The binder covers a face of a cell wall-binding protein from Heyndrickxia, where strands bearing both polar and hydrophobic side chains are bordered by loops. All structures and binding effects described here are model predictions, not experimental findings.

Target sequence: MKKYFKSLLALTLLISSGLFIFPNGKAEAATSSWQSVTKISGCKVRVWTDYTIYTSNADTIDSYLESNGHCGRLEYEGMSAQQNENANFYSKNRFNGYFSNRTPIKRFNLDNFTGRFTGTTKGIYVNALVWKAGKKSTTATLVSSVPLTVYKR

Starting minibinder: FDDDVNLEKANKEVTYEELMNAPDKEEFAKLVIQLVLILIKEYKLTEKNQRKVMKIAKKILRAYLKGKYGLDRVEVIIMAQQAVKMAAESQ

Predicted starting complex, target first:
Amino acid sequence: MKKYFKSLLALTLLISSGLFIFPNGKAEAATSSWQSVTKISGCKVRVWTDYTIYTSNADTIDSYLESNGHCGRLEYEGMSAQQNENANFYSKNRFNGYFSNRTPIKRFNLDNFTGRFTGTTKGIYVNALVWKAGKKSTTATLVSSVPLTVYKR
Amino acid sequence: FDDDVNLEKANKEVTYEELMNAPDKEEFAKLVIQLVLILIKEYKLTEKNQRKVMKIAKKILRAYLKGKYGLDRVEVIIMAQQAVKMAAESQ
């Protein structure tokens, strides 16, 4: 309930302010909670997105990964946007890389998914597998954004 | 795939290297099931959620084994882990 209440308030505010610009989204940027990375003591990563609600006018989901500063150099793989529990609905954009503090902004084009945004909305997450750079012997940790709402387009 | 969840098997770590270097799709699928069992134990999922997650993981793996949706190993790992995390957040 708290999460939906905050999203509802943000939606209301953004609708009112959209009269002067071409809005791409209706909610404030959101950062996930800190998520522990397996086998790296004190290392946490979180996921930023530029909105939590993406209207029909939005072109991309913009996102980055951010370290809490206790990770050293991290690698990430498979950074993508996907519908929860749907193996046939994910962004065709997929990113790999490394970071110590945060990644550059990665953009997931909303018209470049394996399926179409039909129906009223879809629930989407930005996900990535993360591990300490150079360590192939560890299990990669999944880090995820807060749930995102993407409107029909 | 076995329909039952057996957490006694959830003691053996599965590394990313093992998953990506599995010699074929079938061995990879077995390692993903092992990964899911480890995560079920780690997140202390309820019995209901254990069955739900295992069913989802098996569905993803059946699609992967049949070559559906252009799935590769990275996508399967992500989707399997996400299923566990989502179940944990709901309980």

The binder's fourth helix lies across the strands, while its first helix and the preceding loop meet the target around Lys136 to Ala140. Each trial makes substitutions in the binder and is compared with the parent, the best design so far.

## Trial 1

T15S/V74L scores above the starting design and becomes the parent. In the fourth helix, Leu74 keeps valine's packing against target Glu77 and Arg94 and also reaches Gly78. The binder's loop residue Ser15 still touches target Ser137 and adds Thr138. Closer fit may explain the gain, but neither substitution can take sole credit.

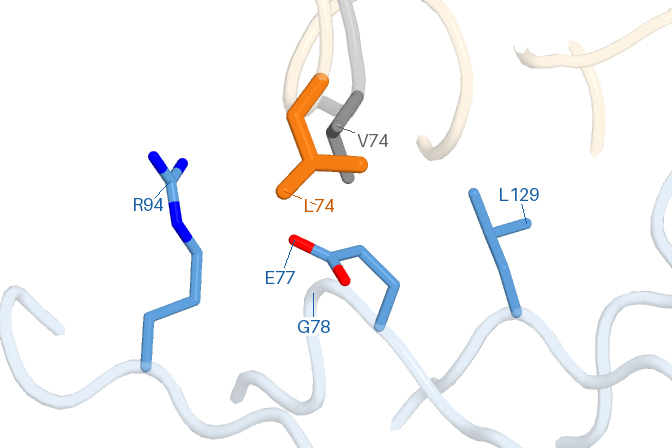
V74L near target Glu77, Gly78 and Arg94, with the old side chain gray, the new one orange and target residues blue. Dashes in these pictures mark polar contacts in a single prediction; the text goes by what most predictions agree on, which may be fewer bonds.

## Trial 2

L74F/M79S is a much poorer predicted binder, so the parent stays. The rigid ring of Phe74 loses the contact with target Gly78. Further along the helix, Ser79 hydrogen-bonds to target Gln82 but gives up methionine's packing on Tyr90. Either loss of packing could be responsible.

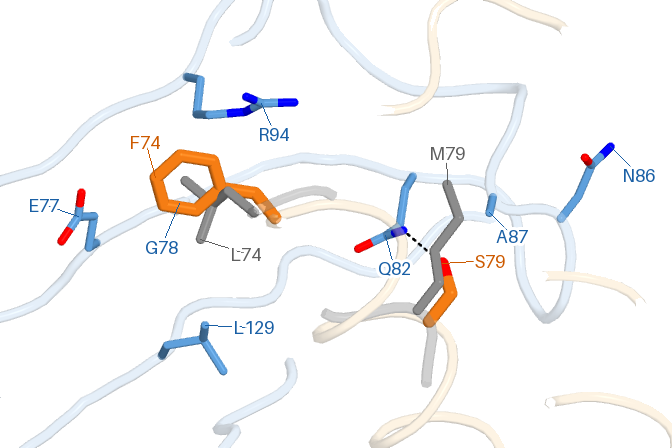
L74F/M79S with target Gly78, Gln82, Ala87 and Arg94.

## Trial 3

K66E scores about level with the parent and is not kept. Neither lysine nor glutamate at this third-helix position holds a steady target contact, which probably explains why reversing the charge matters so little.

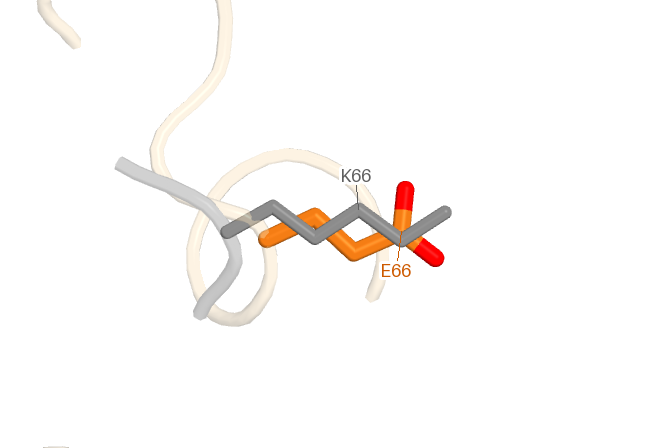
K66E, with no target residue close enough to draw.

## Trial 4

D72I brings a predicted loss and is dropped. Asp72, in the loop before the fourth helix, forms a salt bridge with target Arg94. Uncharged isoleucine only grazes that arginine, and the binder's Leu74 loses contact with it too. The ion pair seems to help seat this end of the helix.

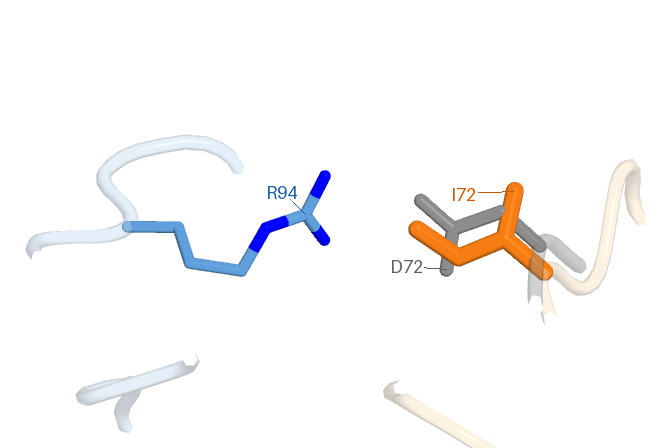
D72I beside target Arg94.

## Trial 5

I56E/I77D is far less likely to bind, by the model, and is discarded. In the parent, Ile56 in the third helix brushes target Glu85, and Ile77 in the fourth brushes Leu129. The variant has no reliable pose. Such light contacts hardly explain this, though replacing hydrophobic residues with acids might disturb the binder's own helix packing.

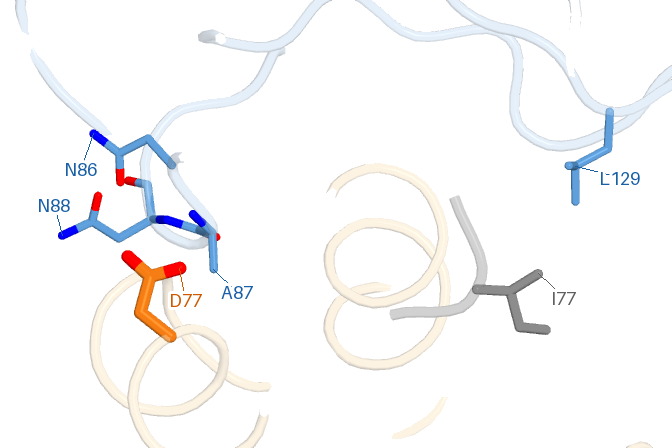
I77D near target Asn86, Ala87, Asn88 and Leu129, with the variant laid onto the parent's pose.

## Trial 6

E75A is a better predicted binder and becomes the parent. Alanine retains this fourth-helix position's packing on target Tyr90 while giving up a salt bridge to Arg94. Elsewhere, the binder's Glu42 gains contact with target Thr38, and its Leu71 with target Asn88, although backbone hydrogen bonds to Lys136 and Thr138 disappear.

A salt bridge is not automatically an asset. With the binder's Asp72 already available to pair with the arginine, a small, helix-friendly residue may fit better here.

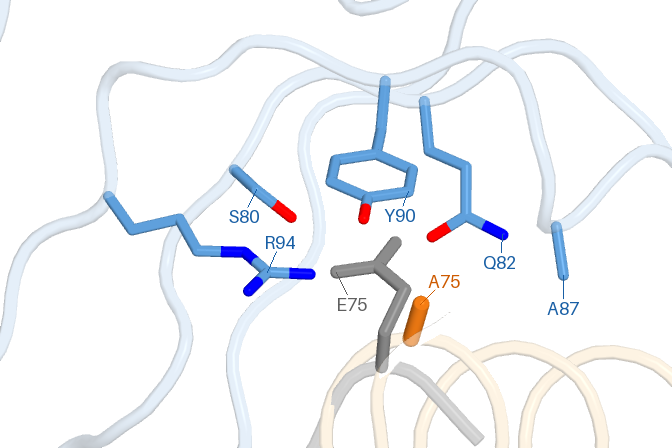
E75A with target Gln82, Tyr90 and Arg94.

## Trial 7

With K85Q the predicted loss is large, and the parent is unchanged. Lys85, late in the fourth helix, hydrogen-bonds to target Gln35, whereas the variant cannot be placed with confidence. Glutamine can also donate hydrogen bonds, so lysine's reach or positive charge may be what matters.

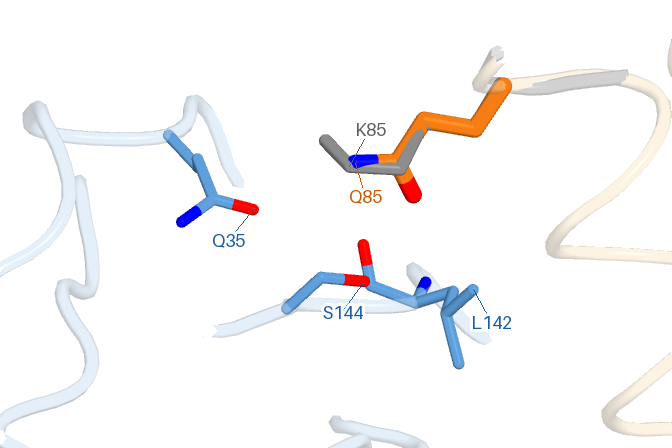
K85Q near target Gln35, Leu142 and Ser144, with the variant laid onto the parent's pose.

## Trial 8

I60E/I78V scores far below the parent and is set aside. Ile78 packs against target Gly78, Asn127 and Leu129. The shorter valine keeps Asn127 and touches Gln82 but loses the others. In the third helix, Glu60 turns a faint contact with target Ala87 into a hydrogen bond to its backbone. The binder's Glu13 also loses its hydrogen bonds to target Thr139. Thinner packing and the added charge are both plausible causes.

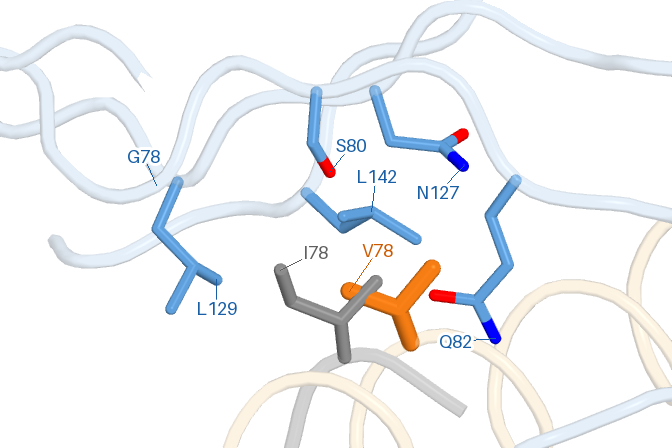
I78V among target Gly78, Gln82, Asn127 and Leu129.

## Trial 9

Q81R makes a poorer predicted binder and is not retained. Like glutamine, arginine at this fourth-helix position hydrogen-bonds to the backbone of target Ala140 and packs on Leu142, so local contacts do not explain the result. The larger side chain may shift its neighbors, since the binder's Glu13, Tyr16 and Glu42 all lose hydrogen bonds to the target.

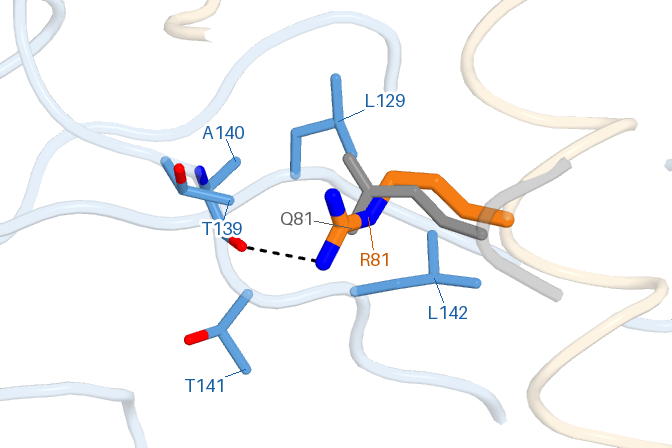
Q81R beside target Ala140 and Leu142.

## Trial 10

S15N scores below the parent, so serine stays. Asparagine keeps this loop position's packing on target Ser137, hydrogen-bonds to its backbone and touches Thr138. However, the binder's Glu42 slips off target Thr38, and its Gln82 off target Leu142. The local additions may come at the expense of the wider fit.

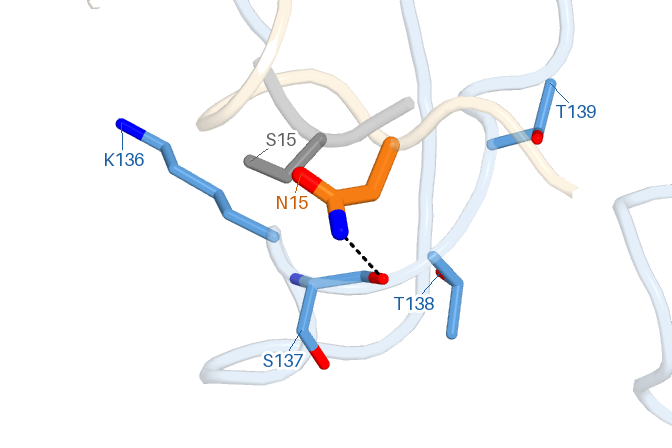
S15N with target Ser137 and Thr138.

## Trial 11

Q82F yields a predicted gain and is carried forward. The binder's Gln82, in the fourth helix, packs only on target Leu142. Phenylalanine keeps that contact and extends to Asn84, Glu85 and Tyr125. An aromatic ring plausibly covers the leucine and tyrosine surfaces better than a polar amide does. The binder's Asp72 also gains a hydrogen bond to target Tyr90, while its Ile78 loses some packing.

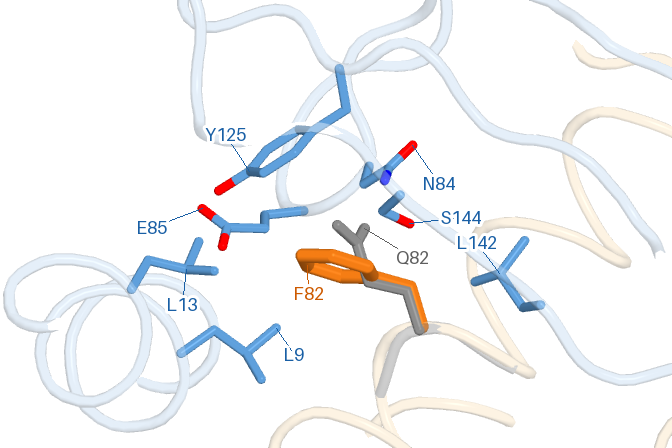
Q82F with target Asn84, Glu85, Tyr125 and Leu142, the old binder laid onto the new pose.

## Trial 12

K59Q leaves predicted binding essentially unchanged and is not adopted. Neither side chain at this third-helix position steadily touches the target, so the lysine's charge appears dispensable.

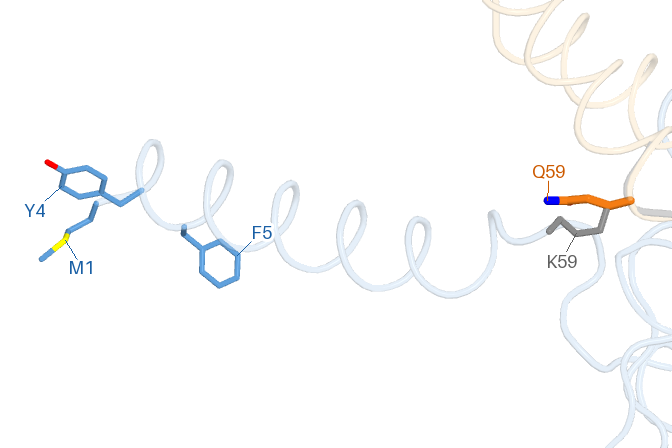
K59Q with target Met1, Tyr4 and Phe5.

## Trial 13

By the model, E13L is less likely to bind, and the parent stands. From the loop before the first helix, Glu13 forms a salt bridge with target Lys39, packs on Thr138 and hydrogen-bonds to the side chain and backbone of Thr139. Leucine has no polar group to offer and merely skims Thr139, which likely accounts for the loss.

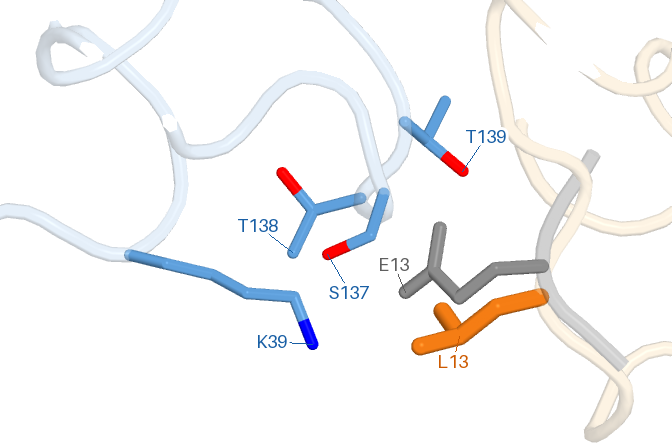
E13L near target Lys39, Thr138 and Thr139.

## Trial 14

Y69L/Q81L scores far below the parent and is dropped. The binder's loop residue Tyr69 has only a glancing contact with target Asn88, while its Gln81 hydrogen-bonds to the backbone of target Ala140. The variant finds no dependable pose. A leucine side chain cannot make that bond, but the loss of tyrosine may also contribute.

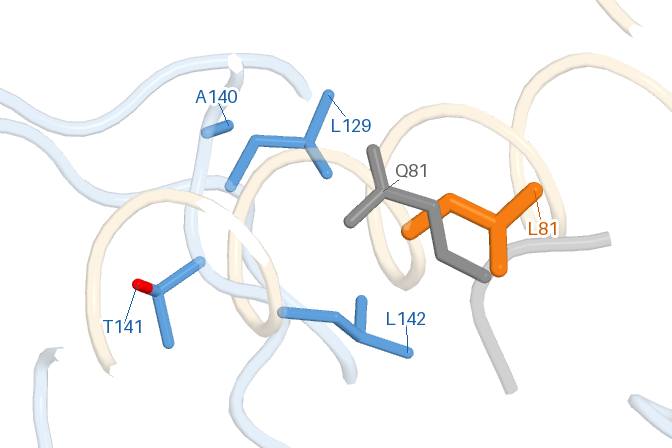
Q81L near target Ala140 and Leu142, with the variant laid onto the parent's pose.

## Trial 15

A83W scores about the same as the parent and is not kept. Ala83, in the fourth helix, has no steady target contact, whereas tryptophan packs on target Glu85 and hydrogen-bonds to its backbone. Losses elsewhere, including the bond from binder Asp72 to target Tyr90, may offset this.

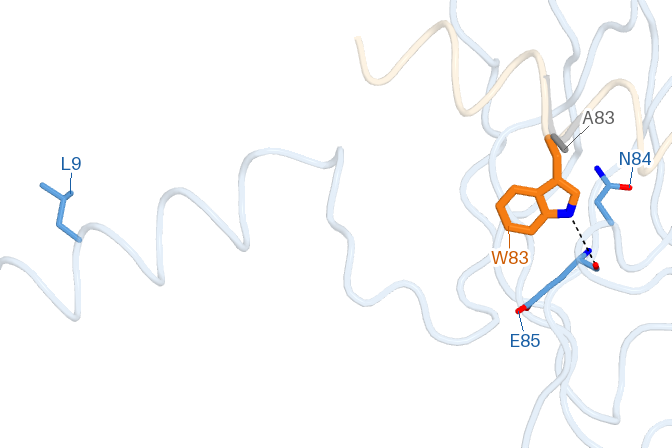
A83W beside target Asn84 and Glu85.

## What the target wants

The best design carries T15S/V74L/E75A/Q82F. It is a far better predicted binder than the start, with a confidently modelled interface.

Final sequence: FDDDVNLEKANKEVSYEELMNAPDKEEFAKLVIQLVLILIKEYKLTEKNQRKVMKIAKKILRAYLKGKYGLDRLAVIIMAQFAVKMAAESQ

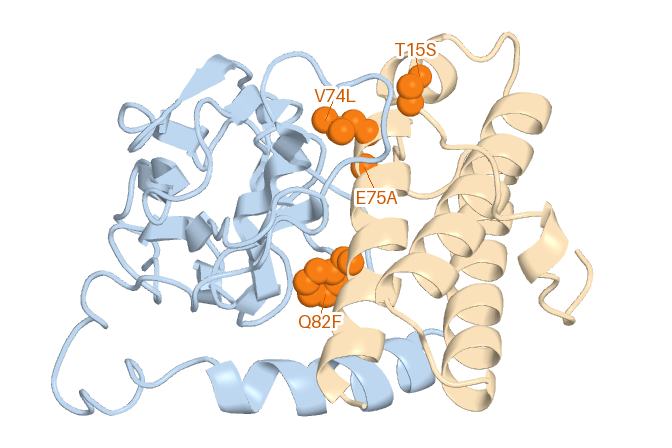
The final complex, with the target pale blue, the binder pale orange and side chains that differ from the start as orange spheres.

The predictions favor hydrophobic packing along the binder's fourth helix, with an aromatic ring at 82 against target Tyr125 and Leu142 and a small residue at 75 against Tyr90. Leu74, Ile78 and Met79 also appear suitable, though each was changed only alongside another position.

Around this packing, the model prefers specific polar residues: acids at binder positions 13 and 72 for target Lys39 and Arg94, glutamine at 81 for the Ala140 backbone, and lysine at 85 for Gln35. It disfavors replacing those acids with hydrophobic residues, enlarging Ser15 to asparagine or Gln81 to arginine, and probably exchanging the binder's isoleucines for acids. Substitutions at 59, 66 and 83 offer no predicted benefit.